Student: A small alanine on one of the target's helices is surrounded by antibody side chains. What are we looking at?

The target, a DUF6011 domain-containing protein from Actinomycetes: MQDTTNEQSRCLHCHRVLRSAKSIALGYGPTCARKIRNAAVDTADYATHQIASARELIEDGAIVPLRSVVFIAVSTDGTETYKTAPTACSCPAGVKGSRCYHQLAARMLLAA

The starting antibody Fv: VH: QVQLQESGPGLVKPSQTLSLTCSFSGFSSLTFPRLVGWIRQPSGKGLEWLAYIVYNDRTWYNPSLKSRLTISKDTSKNQVSLKITSVTAADTAVYFCARVLVNYILYWGQGTLVTVSS VL: DIQMTQSTSSLSASVGDRVTITCRASQRIDDELAWYQQKPGKAVKLLIYYADNLKSGVPSRFSGSGSGTDYTLTISSLQQEDFATYFCQQDYDDRMTFGQGTKLEIK

Backbone model:
């Protein structure tokens, strides 16, 4: 059977081809997803719900690399995108200088 | 917030094609759910997964129903659809659409009852 | 297919009780196990993912444990609103399967 798409889905971390529905939707293979999930990140300054939101953002495939330490993250309602990095984010909280869960998600992805 | 709403015919006669639609609110084409599934629950019975569709239009089907199922999406309408051909009374169930993540279902629709009866 | 078995179909308990609900997989599933709450007239709600991770917004009285083939959901102090059916679900492969459900009845 010929693959009619011109692009194979590849892991955003290790770049190997992804074949399962779950891995394609996530953007990471099982090994890389486990590394991200288990990455050591300081969460002391985050509430439990922010930690959960950061993990959900990653698991939704709603945060993807743009360049260097910068990612594009999608807002909770899906209507906006933000540029986010470990220490800065263009979301409303980030513009005010507050820590946001998008920054935490970026930290989690980079620690893996 | 993300909401999922199923719509369907309510009643379908045996041998016809059952068509279901799931509508997603709060999404744009950039953010359409990356993995959507359909699950059903016959009355008083367990849940049965039917199909997945991923953002790049690849599909997976429950092998026990594979020849009868078609899942598709229309991102411009924020919709995912499921068709089941040649229905029988065994297809009577509440049908749910779902936003699926790697290891769990994040959001379930409210469910729509479809009855297959003469 | 990976079969998920909840050996108890119905369970009665009082407010304040500690309740456990069990789920067994027909093969090892690497902790890729979720727990859901289903109430009549309400959307199905995710409680626990990866066997022991509490979903955000779920009360801390809920917890999950287990490994390999044997998993449990625990409610540490049962509340009136916890009357529901609970089911487990494996997502170890792309062929998602569910336990039959355990109906929790509050005395």
């Amino acid at each position: 059977m010929q693959d009619t798409t011109n692009e194979q889905s590849r892991c955003l971390h290790c770049h190997r081809v992804l074949r399962s529905a779950k891995s394609i939707a996530l953007g990471y293979g099982p090994t890389c997803a486990r590394k991200i999930r288990n990455a050591a990140v300081d969460t002391a300054d985050y509430a439990t719900h922010q930690i959960a939101s950061a993990r959900e953002l990653i698991e939704d495939g709603a945060i993807v690399p743009l360049r260097s330490v910068v990612f594009i993250a999608v807002s909770t309602d899906g209507t906006e995108t933000y540029k986010t990095a470990p220490t800065a984010c263009s979301c409303p909280a980030g513009v005010k200088g507050s820590r946001c869960y998008h920054q935490l998600a970026a930290r989690m992805l980079l620690a893996a | 917030q993300v909401q999922l709403q199923e719509s369907g015919p309510g009643l379908v006669k045996p041998s016809q094609t059952l068509s279901l639609t799931c509508s997603f609110s709060g999404f744009s084409s950039l953010t359409f759910p990356r993995l959507v599934g359909w699950i059903r629950q016959p009355s008083g019975k367990g849940l049965e997964w039917l199909a997945y569709i991923v953002y790049n239009d690849r599909t997976w089907y429950n092998p026990s129903l594979k020849s009868r199922l078609t899942i598709s999406k229309d991102t411009s309408k924020n919709q995912v659809s499921l068709k089941i051909t040649s229905v029988t009374a065994a297809d009577t169930a509440v049908y749910f659409c779902a936003r699926v993540l790697v290891n769990y279902i994040l959001y379930w629709g409210q469910g729509t009852l479809v009855t297959v009866s003469s | 297919d990976i079969q998920m078995t909840q050996s108890t179909s119905s369970l009665s308990a009082s407010v304040g009780d500690r309740v456990t609900i069990t789920c067994r997989a027909s093969q090892r599933i690497d902790d890729e196990l979720a727990w859901y709450q289903q109430k009549p007239g309400k959307a199905v709600k995710l409680l626990i993912y990866y066997a022991d991770n509490l979903k955000s917004g779920v009360p801390s009285r809920f917890s999950g444990s287990g490994s390999g083939t044997d998993y449990t959901l625990t409610i540490s102090s049962l509340q009136q609103e916890d009357f529901a059916t609970y089911f487990c679900q494996q997502d170890y492969d792309d062929r998602m399967t569910f336990g039959q459900g355990t109906k929790l009845e509050i005395k």

Tutor: That is the target's Ala21. Antibody residues carry the label heavy or light, and all others belong to the target. Numbering is sequential along each chain, not by an antibody scheme. The structures are modelled and every effect on binding is computed, not measured. Each mutant is compared with the parent sequence, meaning the best design so far.

Student: What happens with light Asn53→Trp + light Tyr92→Val? The asparagine has no steady contact, and the tyrosine only grazes Lys22.

Tutor: Predicted affinity rises, and both mutations are kept. Light Trp53 lies against Arg37 and Arg55, light Val92 still grazes Lys22, and light Glu32 gains a salt bridge to Arg37. Aromatic rings pair well with arginine, which may explain the gain, though neither mutation is isolated.

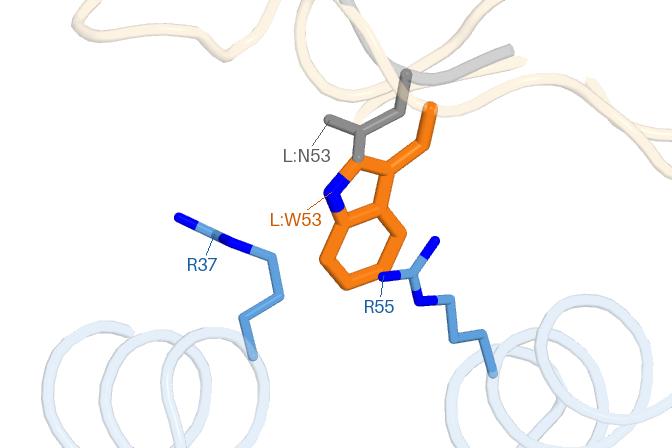
Light Asn53→Trp with target Arg37 and Arg55, showing the old side chain in gray, the new in orange and target residues in blue. Throughout, dashed lines are the polar contacts of just the one model drawn; the discussion ignores those that don't recur across predictions.

Student: And heavy Leu30→Ile + light Trp53→Asn? The leucine touches Val74 and Thr81, and the tryptophan those arginines.

Tutor: This mutant comes out behind in the prediction. Neither replacement holds a steady contact, so either loss could be responsible.

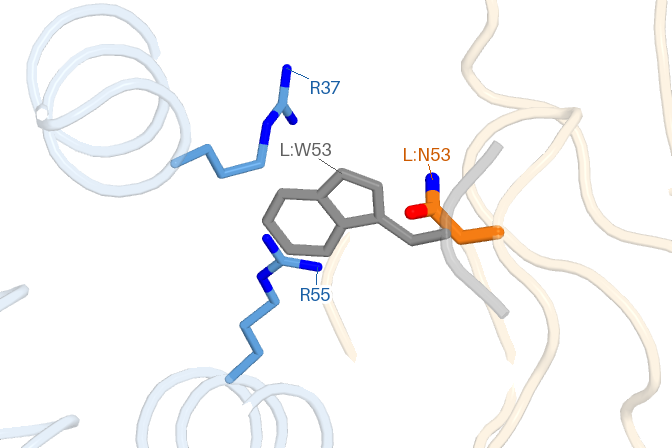
Light Trp53→Asn with target Arg37 and Arg55.

Student: Light Ser56 hydrogen-bonds to Glu56 through both side chain and backbone. What about light Ser56→Leu?

Tutor: It is predicted to strengthen binding and joins the parent sequence. The leucine keeps the backbone bond and reaches His49 and Ala52. That added packing apparently outweighs the lost hydroxyl.

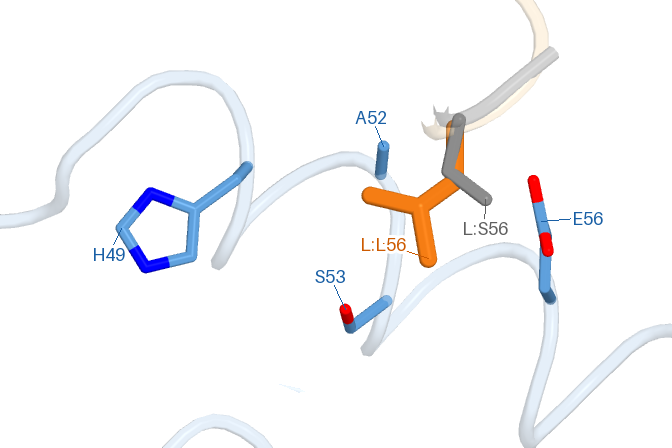
Light Ser56→Leu with target His49, Ala52, Ser53 and Glu56.

Student: Light Tyr50 rests against Arg37 and Glu59, hydrogen-bonding to the latter. How does light Tyr50→Trp fare?

Tutor: Predicted affinity falls sharply. No reliable bound arrangement emerges, so I can only suggest that the larger ring fits poorly or that the hydroxyl is missed.

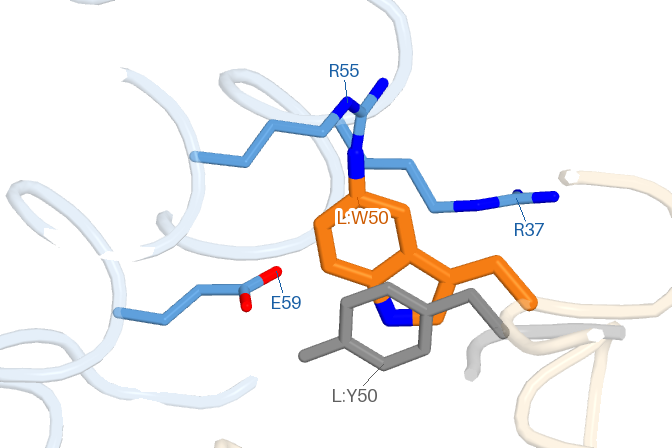
Light Tyr50→Trp with target Arg37, Arg55 and Glu59.

Student: Take heavy Val54→Trp + heavy Arg58→His. The valine touches Ala21, while the arginine meets Ile24 and hydrogen-bonds to the Arg19 backbone.

Tutor: The pair is strongly disfavored by the calculation, and the antibody cannot be placed with confidence. Tryptophan might crowd the helix, but losing the arginine could matter too.

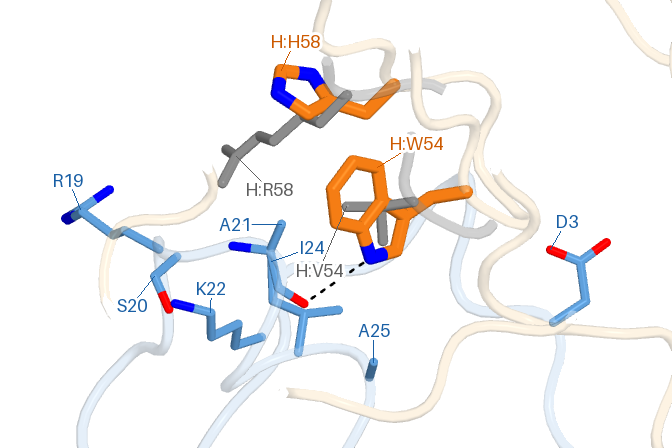
Heavy Val54→Trp + heavy Arg58→His with target residues including Arg19, Ala21 and Ile24.

Student: What of heavy Leu106→Arg + light Tyr49→His? The leucine has no steady partner, and the tyrosine, a framework residue, brushes Arg55, Glu56 and Glu59.

Tutor: The modelled interaction gets much stronger, and both mutations carry forward. Heavy Arg106, in CDR-H3, packs against Glu56 and forms a salt bridge with it, while light His49 only skims Glu59. The new charge pair is a plausible cause, although the histidine may contribute.

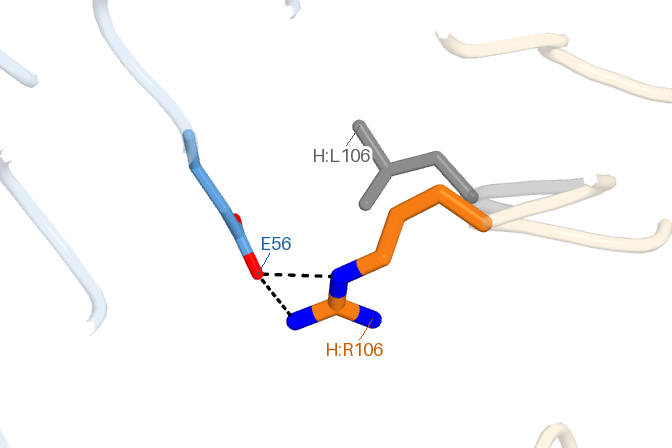
Heavy Leu106→Arg with target Glu56.

Student: Heavy Leu35 covers Ala21, Lys22 and Ala25, and heavy Tyr55 covers Ile24 and Ala25. What does heavy Leu35→Gly + heavy Tyr55→Phe do?

Tutor: It is predicted to weaken binding greatly, leaving no trustworthy pose. Glycine presumably leaves a gap against the helix, but the missing tyrosine hydroxyl could also count.

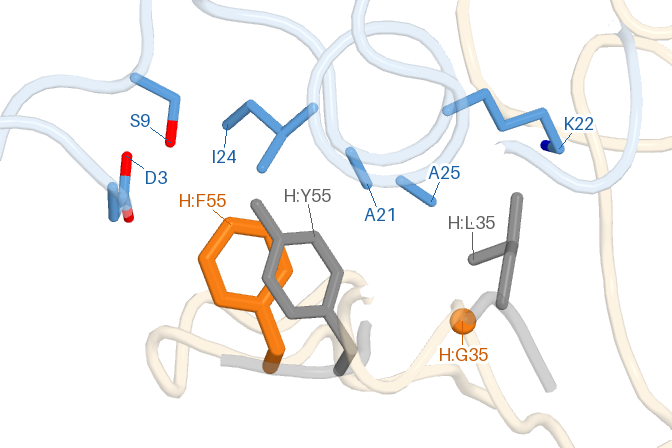
Heavy Leu35→Gly + heavy Tyr55→Phe with target residues including Ala21, Lys22, Ile24 and Ala25.

Student: And heavy Gly26→Lys + heavy Leu35→Thr? That changes the same leucine, plus a glycine that hardly reaches Asp77.

Tutor: It comes out far behind in the prediction. The lysine settles against Asp77, but the threonine only grazes Ala21 and Ala25, and heavy Ser28 loses its bond to the Gly78 backbone. Both mutants that shrink heavy Leu35 suggest its nonpolar bulk matters, though neither isolates it.

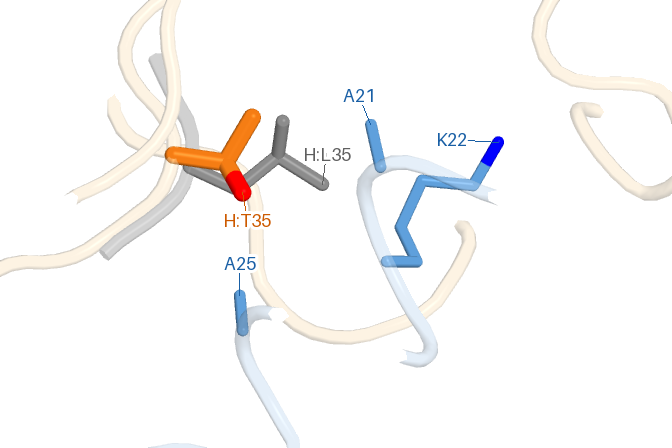
Heavy Leu35→Thr with target Ala21, Lys22 and Ala25.

Student: Heavy Trp60 spans Ser20, Ala21 and Ile24. What follows from heavy Trp60→Leu?

Tutor: Predicted affinity falls. Leucine makes only faint contact with Ala21, and nearby packing by heavy Leu35 and heavy Arg58 is reduced. This surface seems to suit a broad ring.

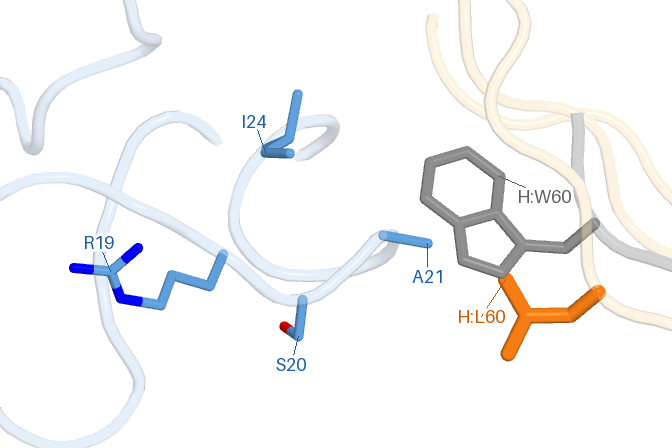
Heavy Trp60→Leu with target Arg19, Ser20, Ala21 and Ile24.

Student: Consider heavy Arg34→Tyr + heavy Asn56→Gln. The arginine contacts Ala25 and Gly61 and hydrogen-bonds to the Ala25 backbone. The asparagine brushes Ser9 and Ile24.

Tutor: The modelled interaction gets much weaker. Losing the arginine's backbone bond is one possible reason, but there is no dependable complex to check that against.

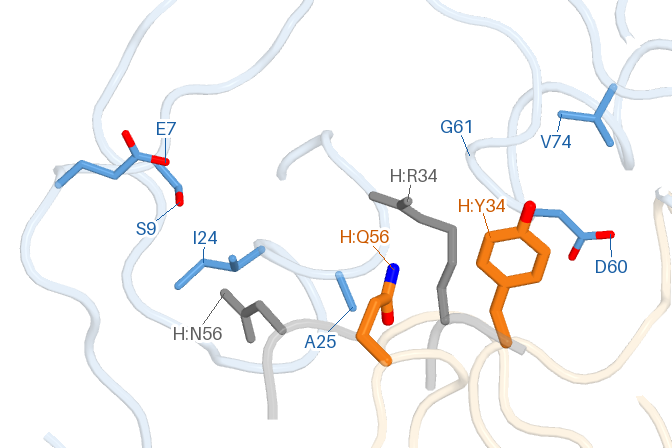
Heavy Arg34→Tyr + heavy Asn56→Gln with target residues including Ser9, Ile24, Ala25 and Gly61.

Student: In the current parent sequence, heavy Arg58 leans on Ile24. What about heavy Arg58→Tyr?

Tutor: Predicted affinity falls steeply. The tyrosine meets Thr4 and Ala21 instead, while heavy Leu35 loses Ala21 and heavy Trp60 loses Ser20. A ring here may disturb its neighbors, which would also fit the earlier mutant with histidine at this position.

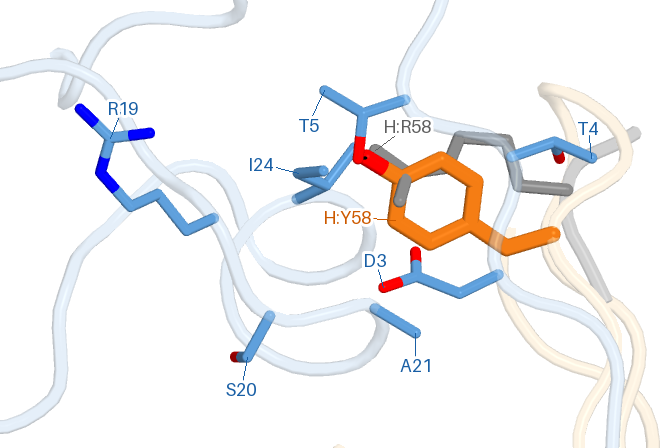
Heavy Arg58→Tyr with target residues including Thr4, Ser20, Ala21 and Ile24.

Student: How about light Trp53→Tyr + light Asp91→Trp? The tryptophan lies on Arg37 and Arg55, and the aspartate forms a salt bridge with Lys22.

Tutor: This is heavily disfavored by the calculation. The pose shifts, and light Tyr53 merely skims Asn38. Light Trp91 touches Lys22 and bonds to it through the backbone, but cannot pair with its charge. Losses at both sites probably contribute.

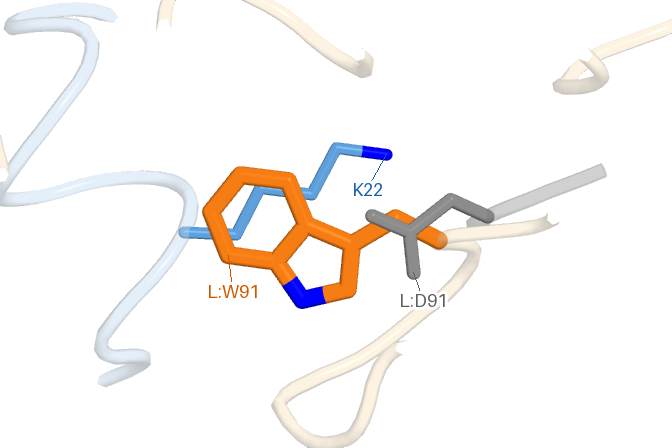
Light Asp91→Trp with target Lys22.

Student: And heavy Tyr55→Ser + heavy Val102→Gln? The tyrosine sits on Ile24 and Ala25, the valine on Leu26 and Glu59.

Tutor: Together they are predicted to weaken binding substantially. The serine has no steady contact, and the glutamine retains only Leu26. Reduced packing is the likely cost, though I cannot divide it between them.

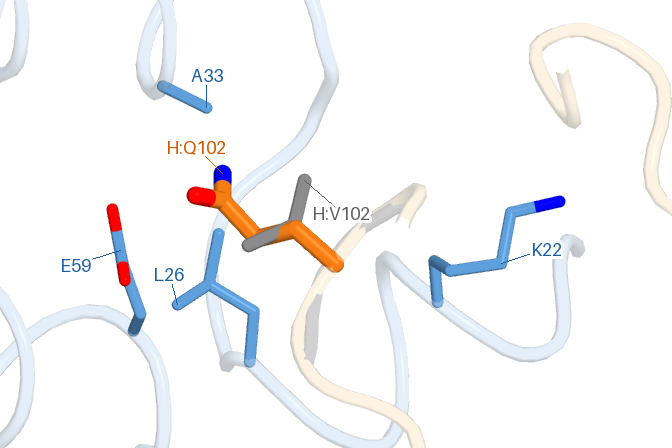
Heavy Val102→Gln with target Lys22, Leu26, Ala33 and Glu59.

Student: What does heavy Val102→His + light Trp53→Glu give? It replaces that same valine and the tryptophan on Arg37 and Arg55.

Tutor: The modelled interaction gets weaker. The histidine only brushes Lys22, Leu26 and Glu59. The glutamate forms a salt bridge with Arg37, but light Glu32 loses its bridges to target Arg34 and Arg37, so the two acids may compete.

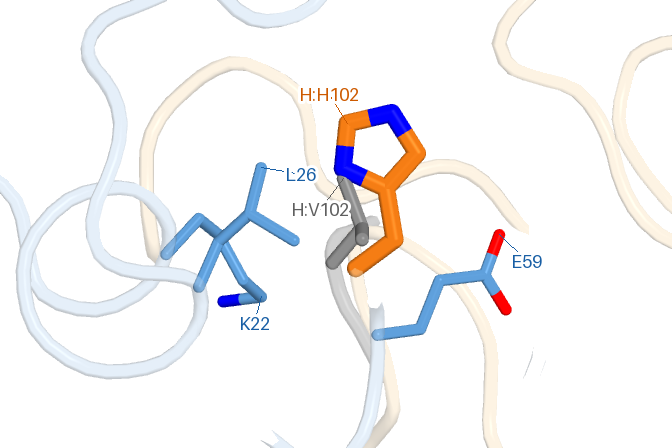
Heavy Val102→His with target Lys22, Leu26 and Glu59.

Student: Heavy Asn103 grazes Lys22, while light Tyr50 touches Arg37 and hydrogen-bonds to Glu59. What about heavy Asn103→Ile + light Tyr50→Trp?

Tutor: That mutant comes out far behind in the prediction. The isoleucine still only grazes Lys22, and the tryptophan keeps Arg37 without the Glu59 bond. Since light Tyr50→Trp alone is strongly disfavored in an earlier parent sequence, it is the likelier cause.

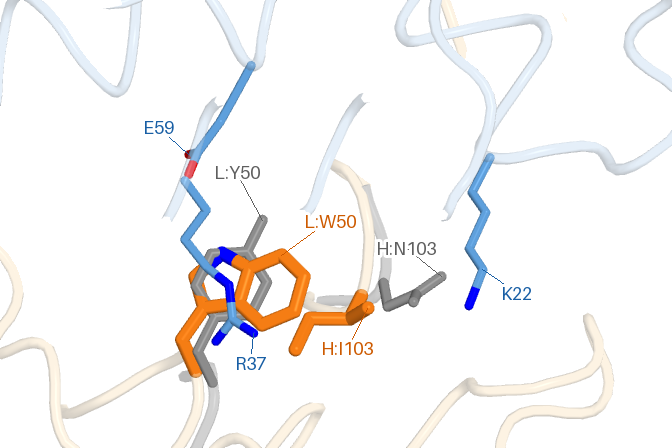
Heavy Asn103→Ile + light Tyr50→Trp with target Lys22, Arg37 and Glu59.

Student: Heavy Arg99 makes a salt bridge with Asp60. How does heavy Arg99→Ile do?

Tutor: Predicted affinity falls a long way. Isoleucine finds no steady partner, heavy Arg106 loses its packing on Glu56, and light Tyr50 loses its bond to Glu59. The bridge appears to help position the antibody along this acidic stretch.

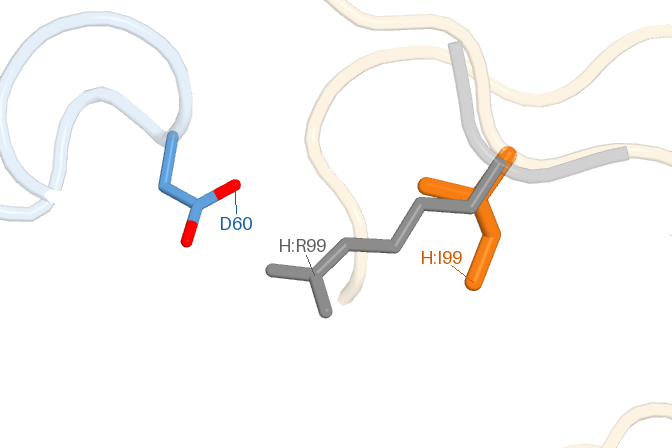
Heavy Arg99→Ile with target Asp60.

Student: Which design is best overall?

Tutor: The one carrying heavy Leu106→Arg + light Tyr49→His + light Asn53→Trp + light Ser56→Leu + light Tyr92→Val. Its predicted binding is much stronger than that of the starting antibody, and its interface is modelled with confidence.

Its sequence: VH: QVQLQESGPGLVKPSQTLSLTCSFSGFSSLTFPRLVGWIRQPSGKGLEWLAYIVYNDRTWYNPSLKSRLTISKDTSKNQVSLKITSVTAADTAVYFCARVLVNYIRYWGQGTLVTVSS VL: DIQMTQSTSSLSASVGDRVTITCRASQRIDDELAWYQQKPGKAVKLLIHYADWLKLGVPSRFSGSGSGTDYTLTISSLQQEDFATYFCQQDVDDRMTFGQGTKLEIK

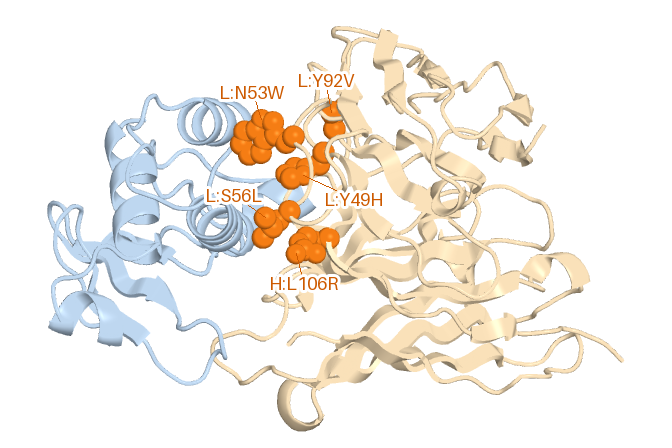
The whole final complex, with the target pale blue, the antibody pale orange and side chains that differ from the start as orange spheres.

Student: So what does this target want from a binder?

Tutor: Around Ala21, Ile24 and Ala25, the predictions favor close nonpolar and aromatic cover from heavy Leu35, heavy Tyr55 and heavy Trp60, flanked by the long side chains of heavy Arg34 and heavy Arg58. Along the acidic helix, they favor positive charges and hydrogen-bond donors: heavy Arg99 for Asp60, heavy Arg106 for Glu56, and light Tyr50 and heavy Tyr104 for Glu59. Light Leu56 adds nonpolar packing on His49 and Ala52.

The favored design also meets Lys22 with acids, light Asp91 and light Asp94, and lays the broad ring of light Trp53 on Arg37 and Arg55, with light Glu32 supplying a countercharge for Arg37.

The predictions argue against losing the charge of heavy Arg99, shrinking heavy Trp60, putting a ring in place of heavy Arg58, or enlarging light Tyr50 to tryptophan. They also discourage shrinking heavy Leu35 or heavy Tyr55 and swapping heavy Val102 for a larger polar residue, though that evidence comes only from paired mutations.